# Side-chain changes in a nanobody against a Cytophagales protein

The target was a nucleotidyltransferase domain-containing protein from Cytophagales.

Target sequence: MLTALIGNNLEAIKQIALRHHVRKLYVFGSACTNRFEPDSDIDLLLSFDQNRVNLEDYADNYFDLAEELEKLLGRPVELVEEATLQNPYFIRSVNQTKIPILE

Starting nanobody, numbered sequentially along the chain: QVQLVETGGGLVQAGGSLRLSCAASGNIGDLSRVGWYRQAPGKQRELVAAIRRDGRTNYADSVQGRFTISRDNAKNAVYLQMNSLTPEDTAVYFCNAVVLFLGGGGGQAAYWGQGTQVTVSS

Structure prediction before any mutation:
Amino acid sequence: MLTALIGNNLEAIKQIALRHHVRKLYVFGSACTNRFEPDSDIDLLLSFDQNRVNLEDYADNYFDLAEELEKLLGRPVELVEEATLQNPYFIRSVNQTKIPILE
Amino acid sequence: QVQLVETGGGLVQAGGSLRLSCAASGNIGDLSRVGWYRQAPGKQRELVAAIRRDGRTNYADSVQGRFTISRDNAKNAVYLQMNSLTPEDTAVYFCNAVVLFLGGGGGQAAYWGQGTQVTVSS
Repeated sequence: MLTALIGNNLEAIKQIALRHHVRKLYVFGSACTNRFEPDSDIDLLLSFDQNRVNLEDYADNYFDLAEELEKLLGRPVELVEEATLQNPYFIRSVNQTKIPILE
Repeated sequence: QVQLVETGGGLVQAGGSLRLSCAASGNIGDLSRVGWYRQAPGKQRELVAAIRRDGRTNYADSVQGRFTISRDNAKNAVYLQMNSLTPEDTAVYFCNAVVLFLGGGGGQAAYWGQGTQVTVSS
């Protein structure tokens, strides 16, 4: 279940993500549940197209993406790269609750 | 692990100034972004200003021209100079750092301070 905030901005979120070379994008956490509150952050799980983001530009690409999404959504956005997850309990929880935005 | 401590909050008259400081313990690295967010009662937490390691800044429209963010990498600290304060600036101000780790498989971590109260009286 997506909140109205995400649903109303879904196409804009997709276009911002594509411009920053995101290959896969999911929402998870409170924003995909009925527990979303006015002070809730937005949690996004992503992977980049590694052929399009070199090491020299990675940090700028990451922070530019985060800043554009925060401006669009009017609240903090936490970006978690899927490949960096290591805690198996967190991985299982995210996989059970995530909702795809791209792919 | 990084800990962030905010100082400099308090009560100030409208039109006055305050300077907030965020001191970081631990390694915030060359790939960090440090920012100030604020939350007023009943509102979502919003970005105020952020600064990257290279000095690039980002300001909320509502504070542009009145607030200035700066960082001192040698002291591991970030500052927010707040001028021309109005009652609408009343909020708890939180320091946030996002650190990117590119070696050894990559990664990112976000850290938040406990917040400091700023109250602007009319």

All structures and binding outcomes here were computed, not measured.

## Round 1

Against the starting design, the first reference, Arg33→Glu was predicted to bind far worse. In CDR1, Arg33 had rested against target Phe63 and formed salt bridges with Glu67 and Glu70. The variant had no reliable pose, probably because glutamate replaced that attraction with repulsion.

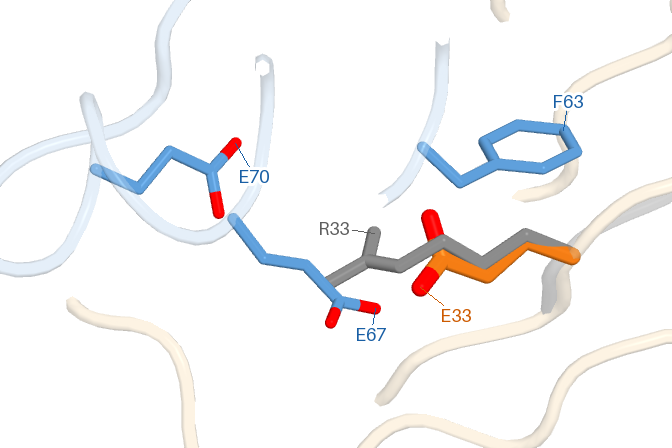
Arg33→Glu overlaid on the earlier pose near target Phe63, Glu67 and Glu70, with the old side chain gray, the new one orange and target residues blue. Only one of the repeated predictions is pictured each time, with dashes for its possible hydrogen bonds; the discussion ignores those that don't recur across predictions.

## Round 2

With Val98→Thr, predicted binding strength held about steady. Both similarly sized side chains at this CDR3 position packed against target Phe63. Framework Arg45 lost its salt bridge to target Asp41 at no evident cost. The reference kept valine.

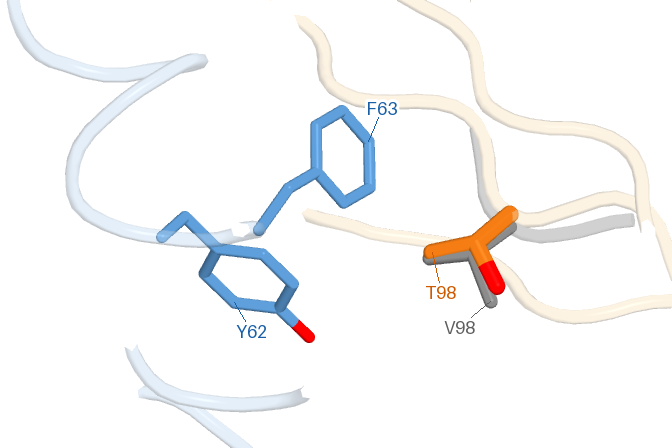
Val98→Thr beside target Tyr62 and Phe63.

## Round 3

Arg56→Met + Leu100→Met + Leu102→Gln made a far weaker predicted binder. Arg56 in CDR2 had paired with target Asp64. In CDR3, Leu100 had nestled against target Tyr58, Ala59, Tyr62 and Phe63, and Leu102 against Tyr58. No dependable pose emerged, and lost charge could not be separated from altered packing.

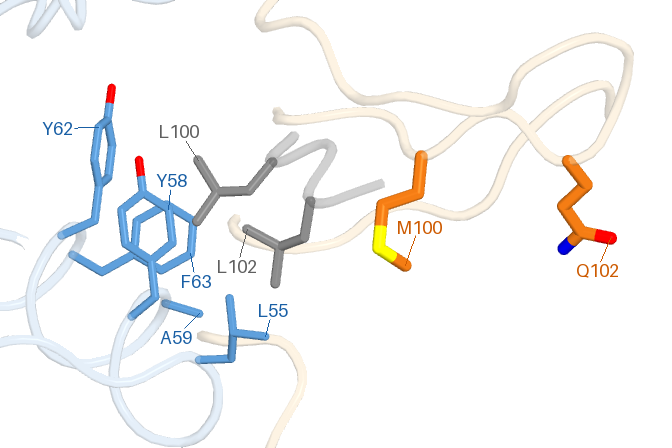
Leu100→Met and Leu102→Gln on the earlier pose, near target Tyr58, Tyr62 and Phe63.

## Round 4

Gly107→Arg severely compromised predicted affinity. This CDR3 glycine had only grazed target Thr84, so lost contacts hardly explained why the variant could not be placed reliably. The loop may have needed glycine's small size or backbone freedom.

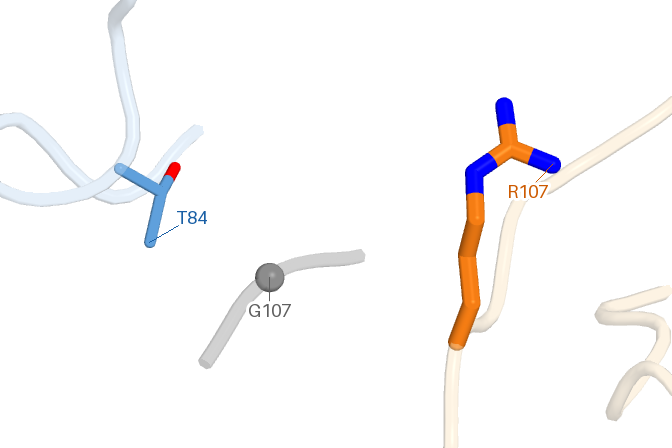
Gly107→Arg on the earlier pose, near target Thr84.

## Round 5

Arg33→Asn + Arg56→Asn + Gly107→Glu came out far below the reference in predicted binding. Neutral asparagines could not reproduce the salt bridges to target Glu67, Glu70 and Asp64, and the glycine near target Thr84 was gone too. Any of these could have left the pose uncertain.

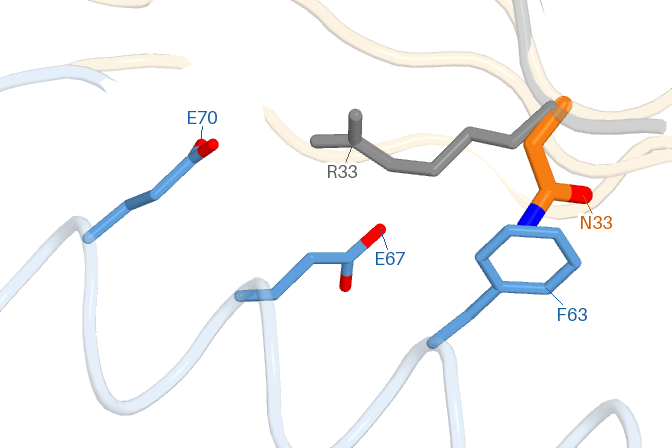
Arg33→Asn on the earlier pose, near target Phe63, Glu67 and Glu70.

## Round 6

For Thr57→Pro + Gly107→Ala + Gln108→Asn, predicted binding strength shrank sharply, and no convincing pose remained. Thr57 had made no consistent contact, but proline could have distorted CDR2. Alanine could have constrained CDR3, while asparagine shortened a side chain that had reached target Tyr62 and Val80.

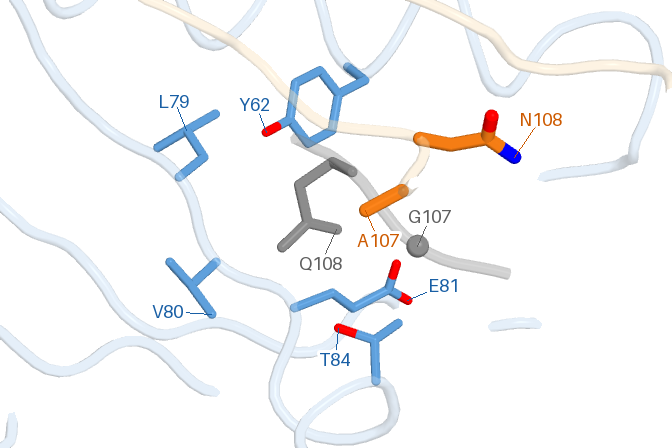
Gln108→Asn and Gly107→Ala on the earlier pose, near target Tyr62, Val80 and Thr84.

## Round 7

Arg56→Asn alone gave a far weaker predicted binder, with no trustworthy pose. Asparagine lacks the charge and reach with which arginine had engaged target Asp64. This change might have sufficed to explain round 5.

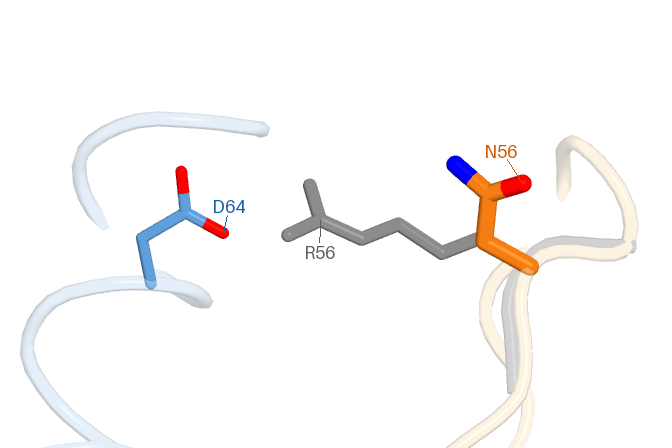
Arg56→Asn on the earlier pose, near target Asp64.

## Round 8

Ser32→Gly + Arg56→Leu + Leu100→Asn greatly reduced predicted affinity. Ser32 in CDR1 had merely brushed target Phe63. Likelier causes of the unresolved pose were the missing charge opposite target Asp64 and a polar amide facing the aromatic patch that Leu100 had covered.

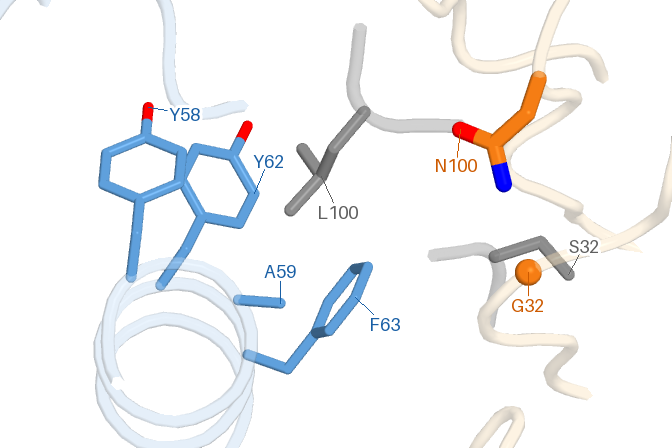
Leu100→Asn and Ser32→Gly on the earlier pose, near target Tyr58, Tyr62 and Phe63.

## Round 9

Arg52→His + Arg56→His + Asn58→Lys was predicted to bind far worse than the reference. In CDR2, Arg52 had bridged target Asp60, Asp64 and Glu67 while lying against Phe63, and Asn58 had contacted Glu67. No firm pose was found. Short, mostly neutral histidines probably could not replace the arginines, even with a lysine added nearby.

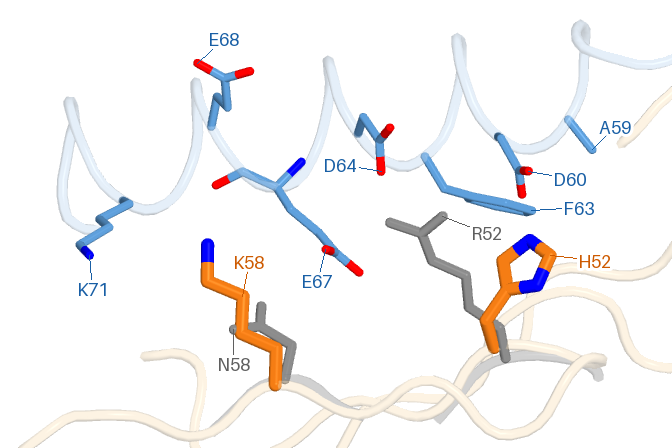
Arg52→His and Asn58→Lys on the earlier pose, near target Asp60, Asp64 and Glu67.

## Round 10

With Leu31→Gly + Arg56→Lys + Gly105→Phe, predicted binding strength grew. Lys56 preserved the salt bridge to target Asp64, and position 31 in CDR1 stayed at the fringe of Phe63. In CDR3, Gly105 had scarcely met target Thr84, whereas Phe105 packed against Leu55. That hydrophobic contact was a plausible, though not isolated, source of the gain. The variant became the reference, despite losing the bridge from Arg45 to target Asp41.

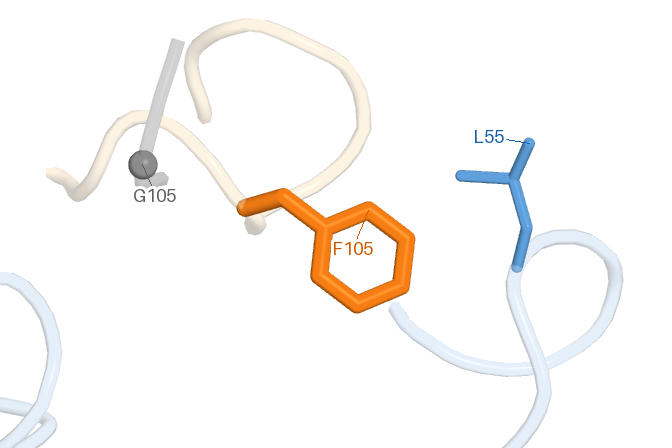
Gly105→Phe near target Leu55, with the old binder overlaid on the new pose.

## Round 11

On the new reference, Arg33→Glu again made a far weaker predicted binder with no settled pose. Phe105 evidently could not offset an acid placed where arginine had paired with target Glu67 and Glu70.

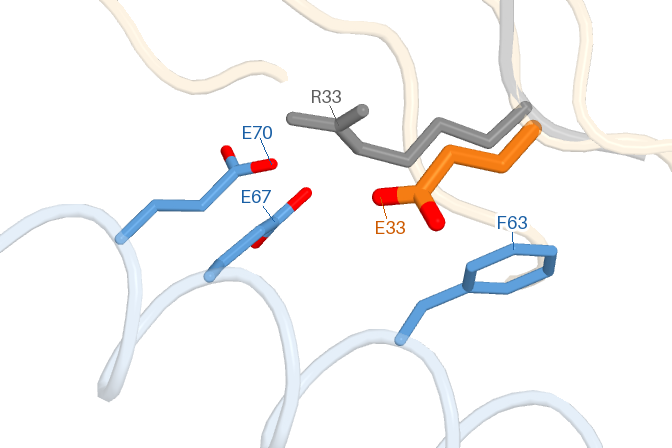
Arg33→Glu on the earlier pose, near target Phe63, Glu67 and Glu70.

## Round 12

Leu102→Tyr left predicted affinity essentially intact. Leu102 by then only skimmed target Leu55, and tyrosine did the same, so the larger ring found little to grip. Leucine stayed.

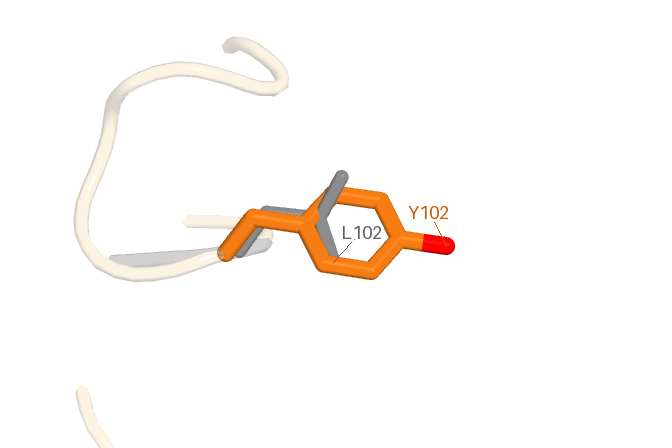
Leu102→Tyr, with no target residue close enough to draw.

## Round 13

Ala110→Phe surpassed the reference in predicted binding and was carried forward. This CDR3 alanine had hardly reached target Glu78, but phenylalanine lay along the strand of Glu78, Leu79 and Val80. Gln108 gained a hydrogen bond to the backbone of target Glu81, and framework Trp112 gained one to Glu78. The ring appeared to seat its neighbours as well as add packing.

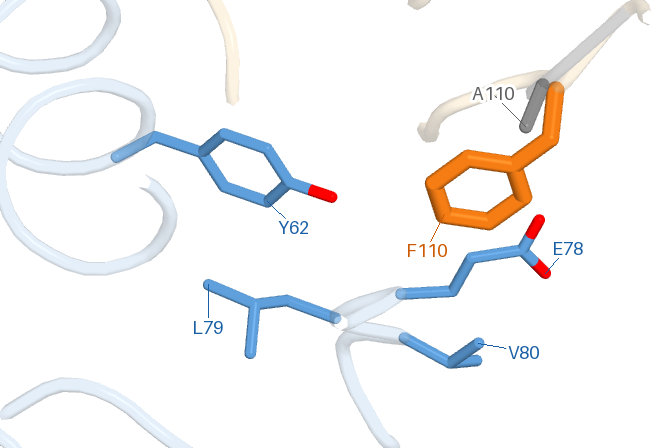
Ala110→Phe beside target Glu78, Leu79 and Val80.

## Round 14

For Val98→Tyr, predicted binding strength fell. Valine had contacted only target Phe63, while tyrosine added Tyr62, Ala66 and a hydrogen bond to the Leu79 backbone. These extra contacts did not explain the decline. Since threonine had been tolerated, the ring may simply have crowded the site. Valine was retained.

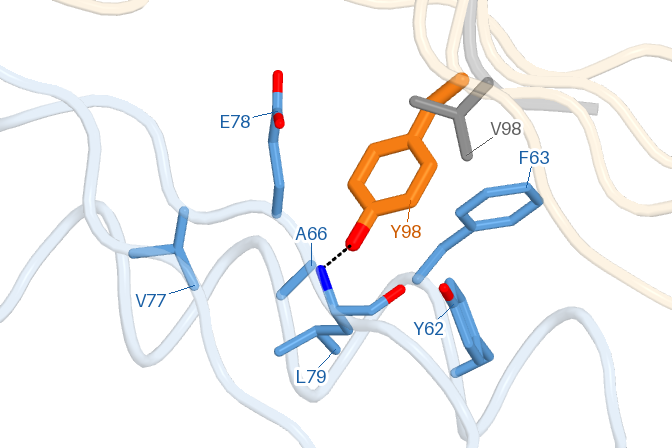
Val98→Tyr among target Tyr62, Phe63, Ala66 and Leu79.

## Round 15

Lys56→Arg was predicted to be about as effective a binder as the reference. Lys56 had no persistent contact in that model, whereas arginine bridged target Asp60 and Asp64. Together with round 7, this suggested that a long, positive side chain mattered more than the exact pairing. Lysine remained.

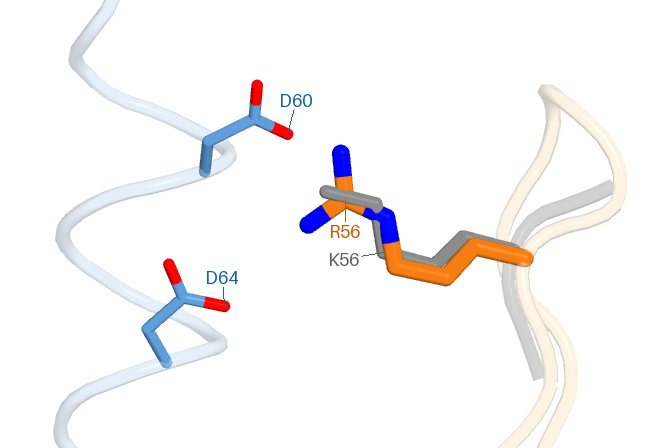
Lys56→Arg beside target Asp60 and Asp64.

## Round 16

Phe110→Leu cut predicted affinity drastically and was not kept. Leucine still contacted target Glu78 but not Leu79 or Val80, and Gln108 lost its hydrogen bond to target Glu81. Hydrophobicity alone seemed insufficient, and the ring's broad, flat shape probably mattered.

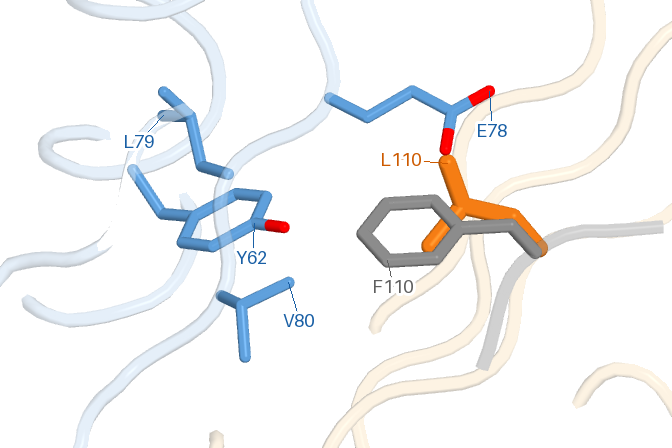
Phe110→Leu beside target Glu78, Leu79 and Val80.

## Round 17

Gly31→Leu + Phe105→Gly + Phe110→Arg was predicted to bind worse, so the reference stood. Leu31 made only glancing contacts with target Ala59 and Phe63, and Gly105 gave up the ring's packing, then against target Val53. Arg110 lay against target Glu78 and hydrogen-bonded to the Val77 backbone, but missed Leu79 and Val80. The hydrogen bonds from Gln108 and Trp112 also vanished. Losing either ring could have contributed.

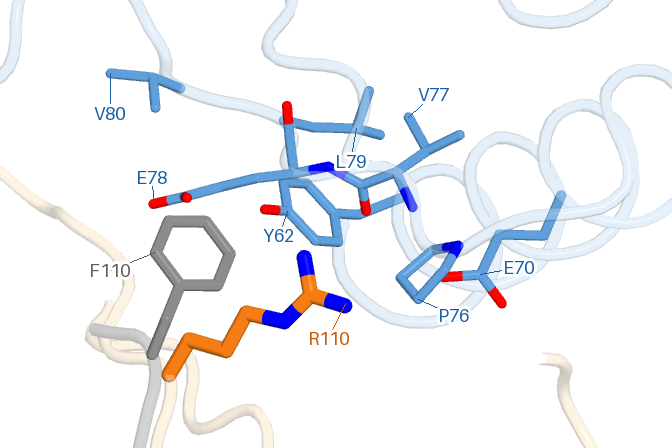
Phe110→Arg near target Val77, Glu78, Leu79 and Val80.

## Round 18

With Gly31→Leu alone, predicted binding strength rose, and the variant became the reference. Gly31 had faintly touched target Phe63. Leu31 made no lasting contact itself, but neighbouring Ser32 now packed against Phe63, so leucine may have helped by shaping CDR1. In hindsight, the gain in round 10 probably came despite Gly31.

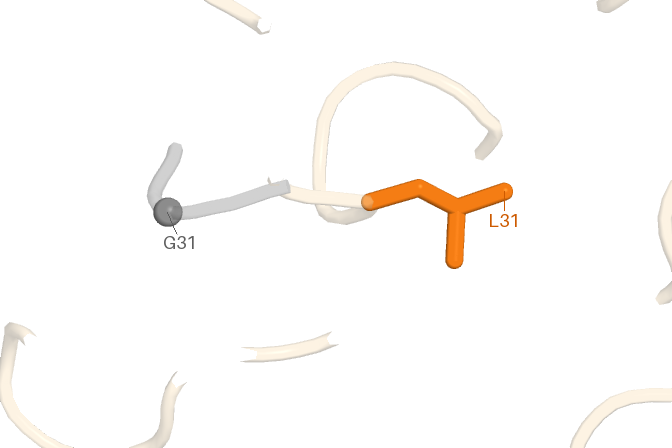
Gly31→Leu with the old binder overlaid on the new pose, and no target residue close enough to draw.

## What the predictions favored

The round 18 design was best overall, with a confidently modelled interface and far better predicted binding than the start. Its net changes were Arg56→Lys + Gly105→Phe + Ala110→Phe.

Final sequence: QVQLVETGGGLVQAGGSLRLSCAASGNIGDLSRVGWYRQAPGKQRELVAAIRRDGKTNYADSVQGRFTISRDNAKNAVYLQMNSLTPEDTAVYFCNAVVLFLGGFGGQAFYWGQGTQVTVSS

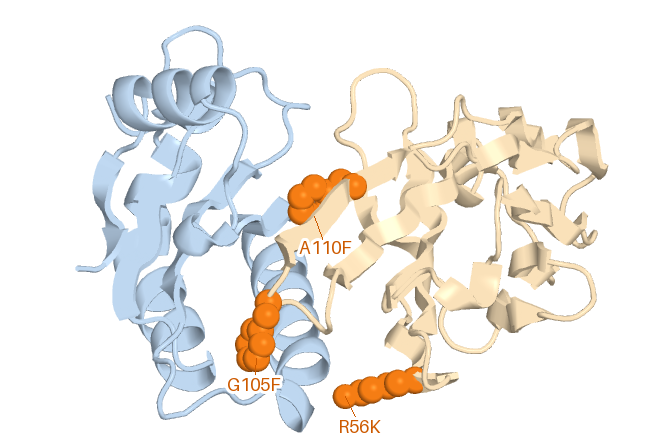
The final complex, with the target pale blue, the binder pale orange and side chains differing from the start as orange spheres.

The predictions favored long, positive side chains facing the target's acidic helix: Arg33 opposite Glu67 and Glu70, and lysine or arginine at 56 opposite Asp64. Arg52, never changed alone, also bridged target Asp60, Asp64 and Glu67.

Beside these charges, the models favored close packing. Compact valine or threonine at binder position 98 suited target Phe63, and Leu100 covered the patch from target Tyr58 to Phe63. Phe110 had the clearest support, lying along the target's Glu78 strand between hydrogen bonds from Gln108 and Trp112. Phe105, near target Leu55, probably helped too. Leucine was preferred to glycine at 31, apparently indirectly, while 102 accepted leucine or tyrosine.

The changes to avoid, by these predictions, were an acid at 33, loss of charge at 56, tyrosine at 98 and leucine at 110. Gly107 was best left alone, although only arginine was tested there in isolation.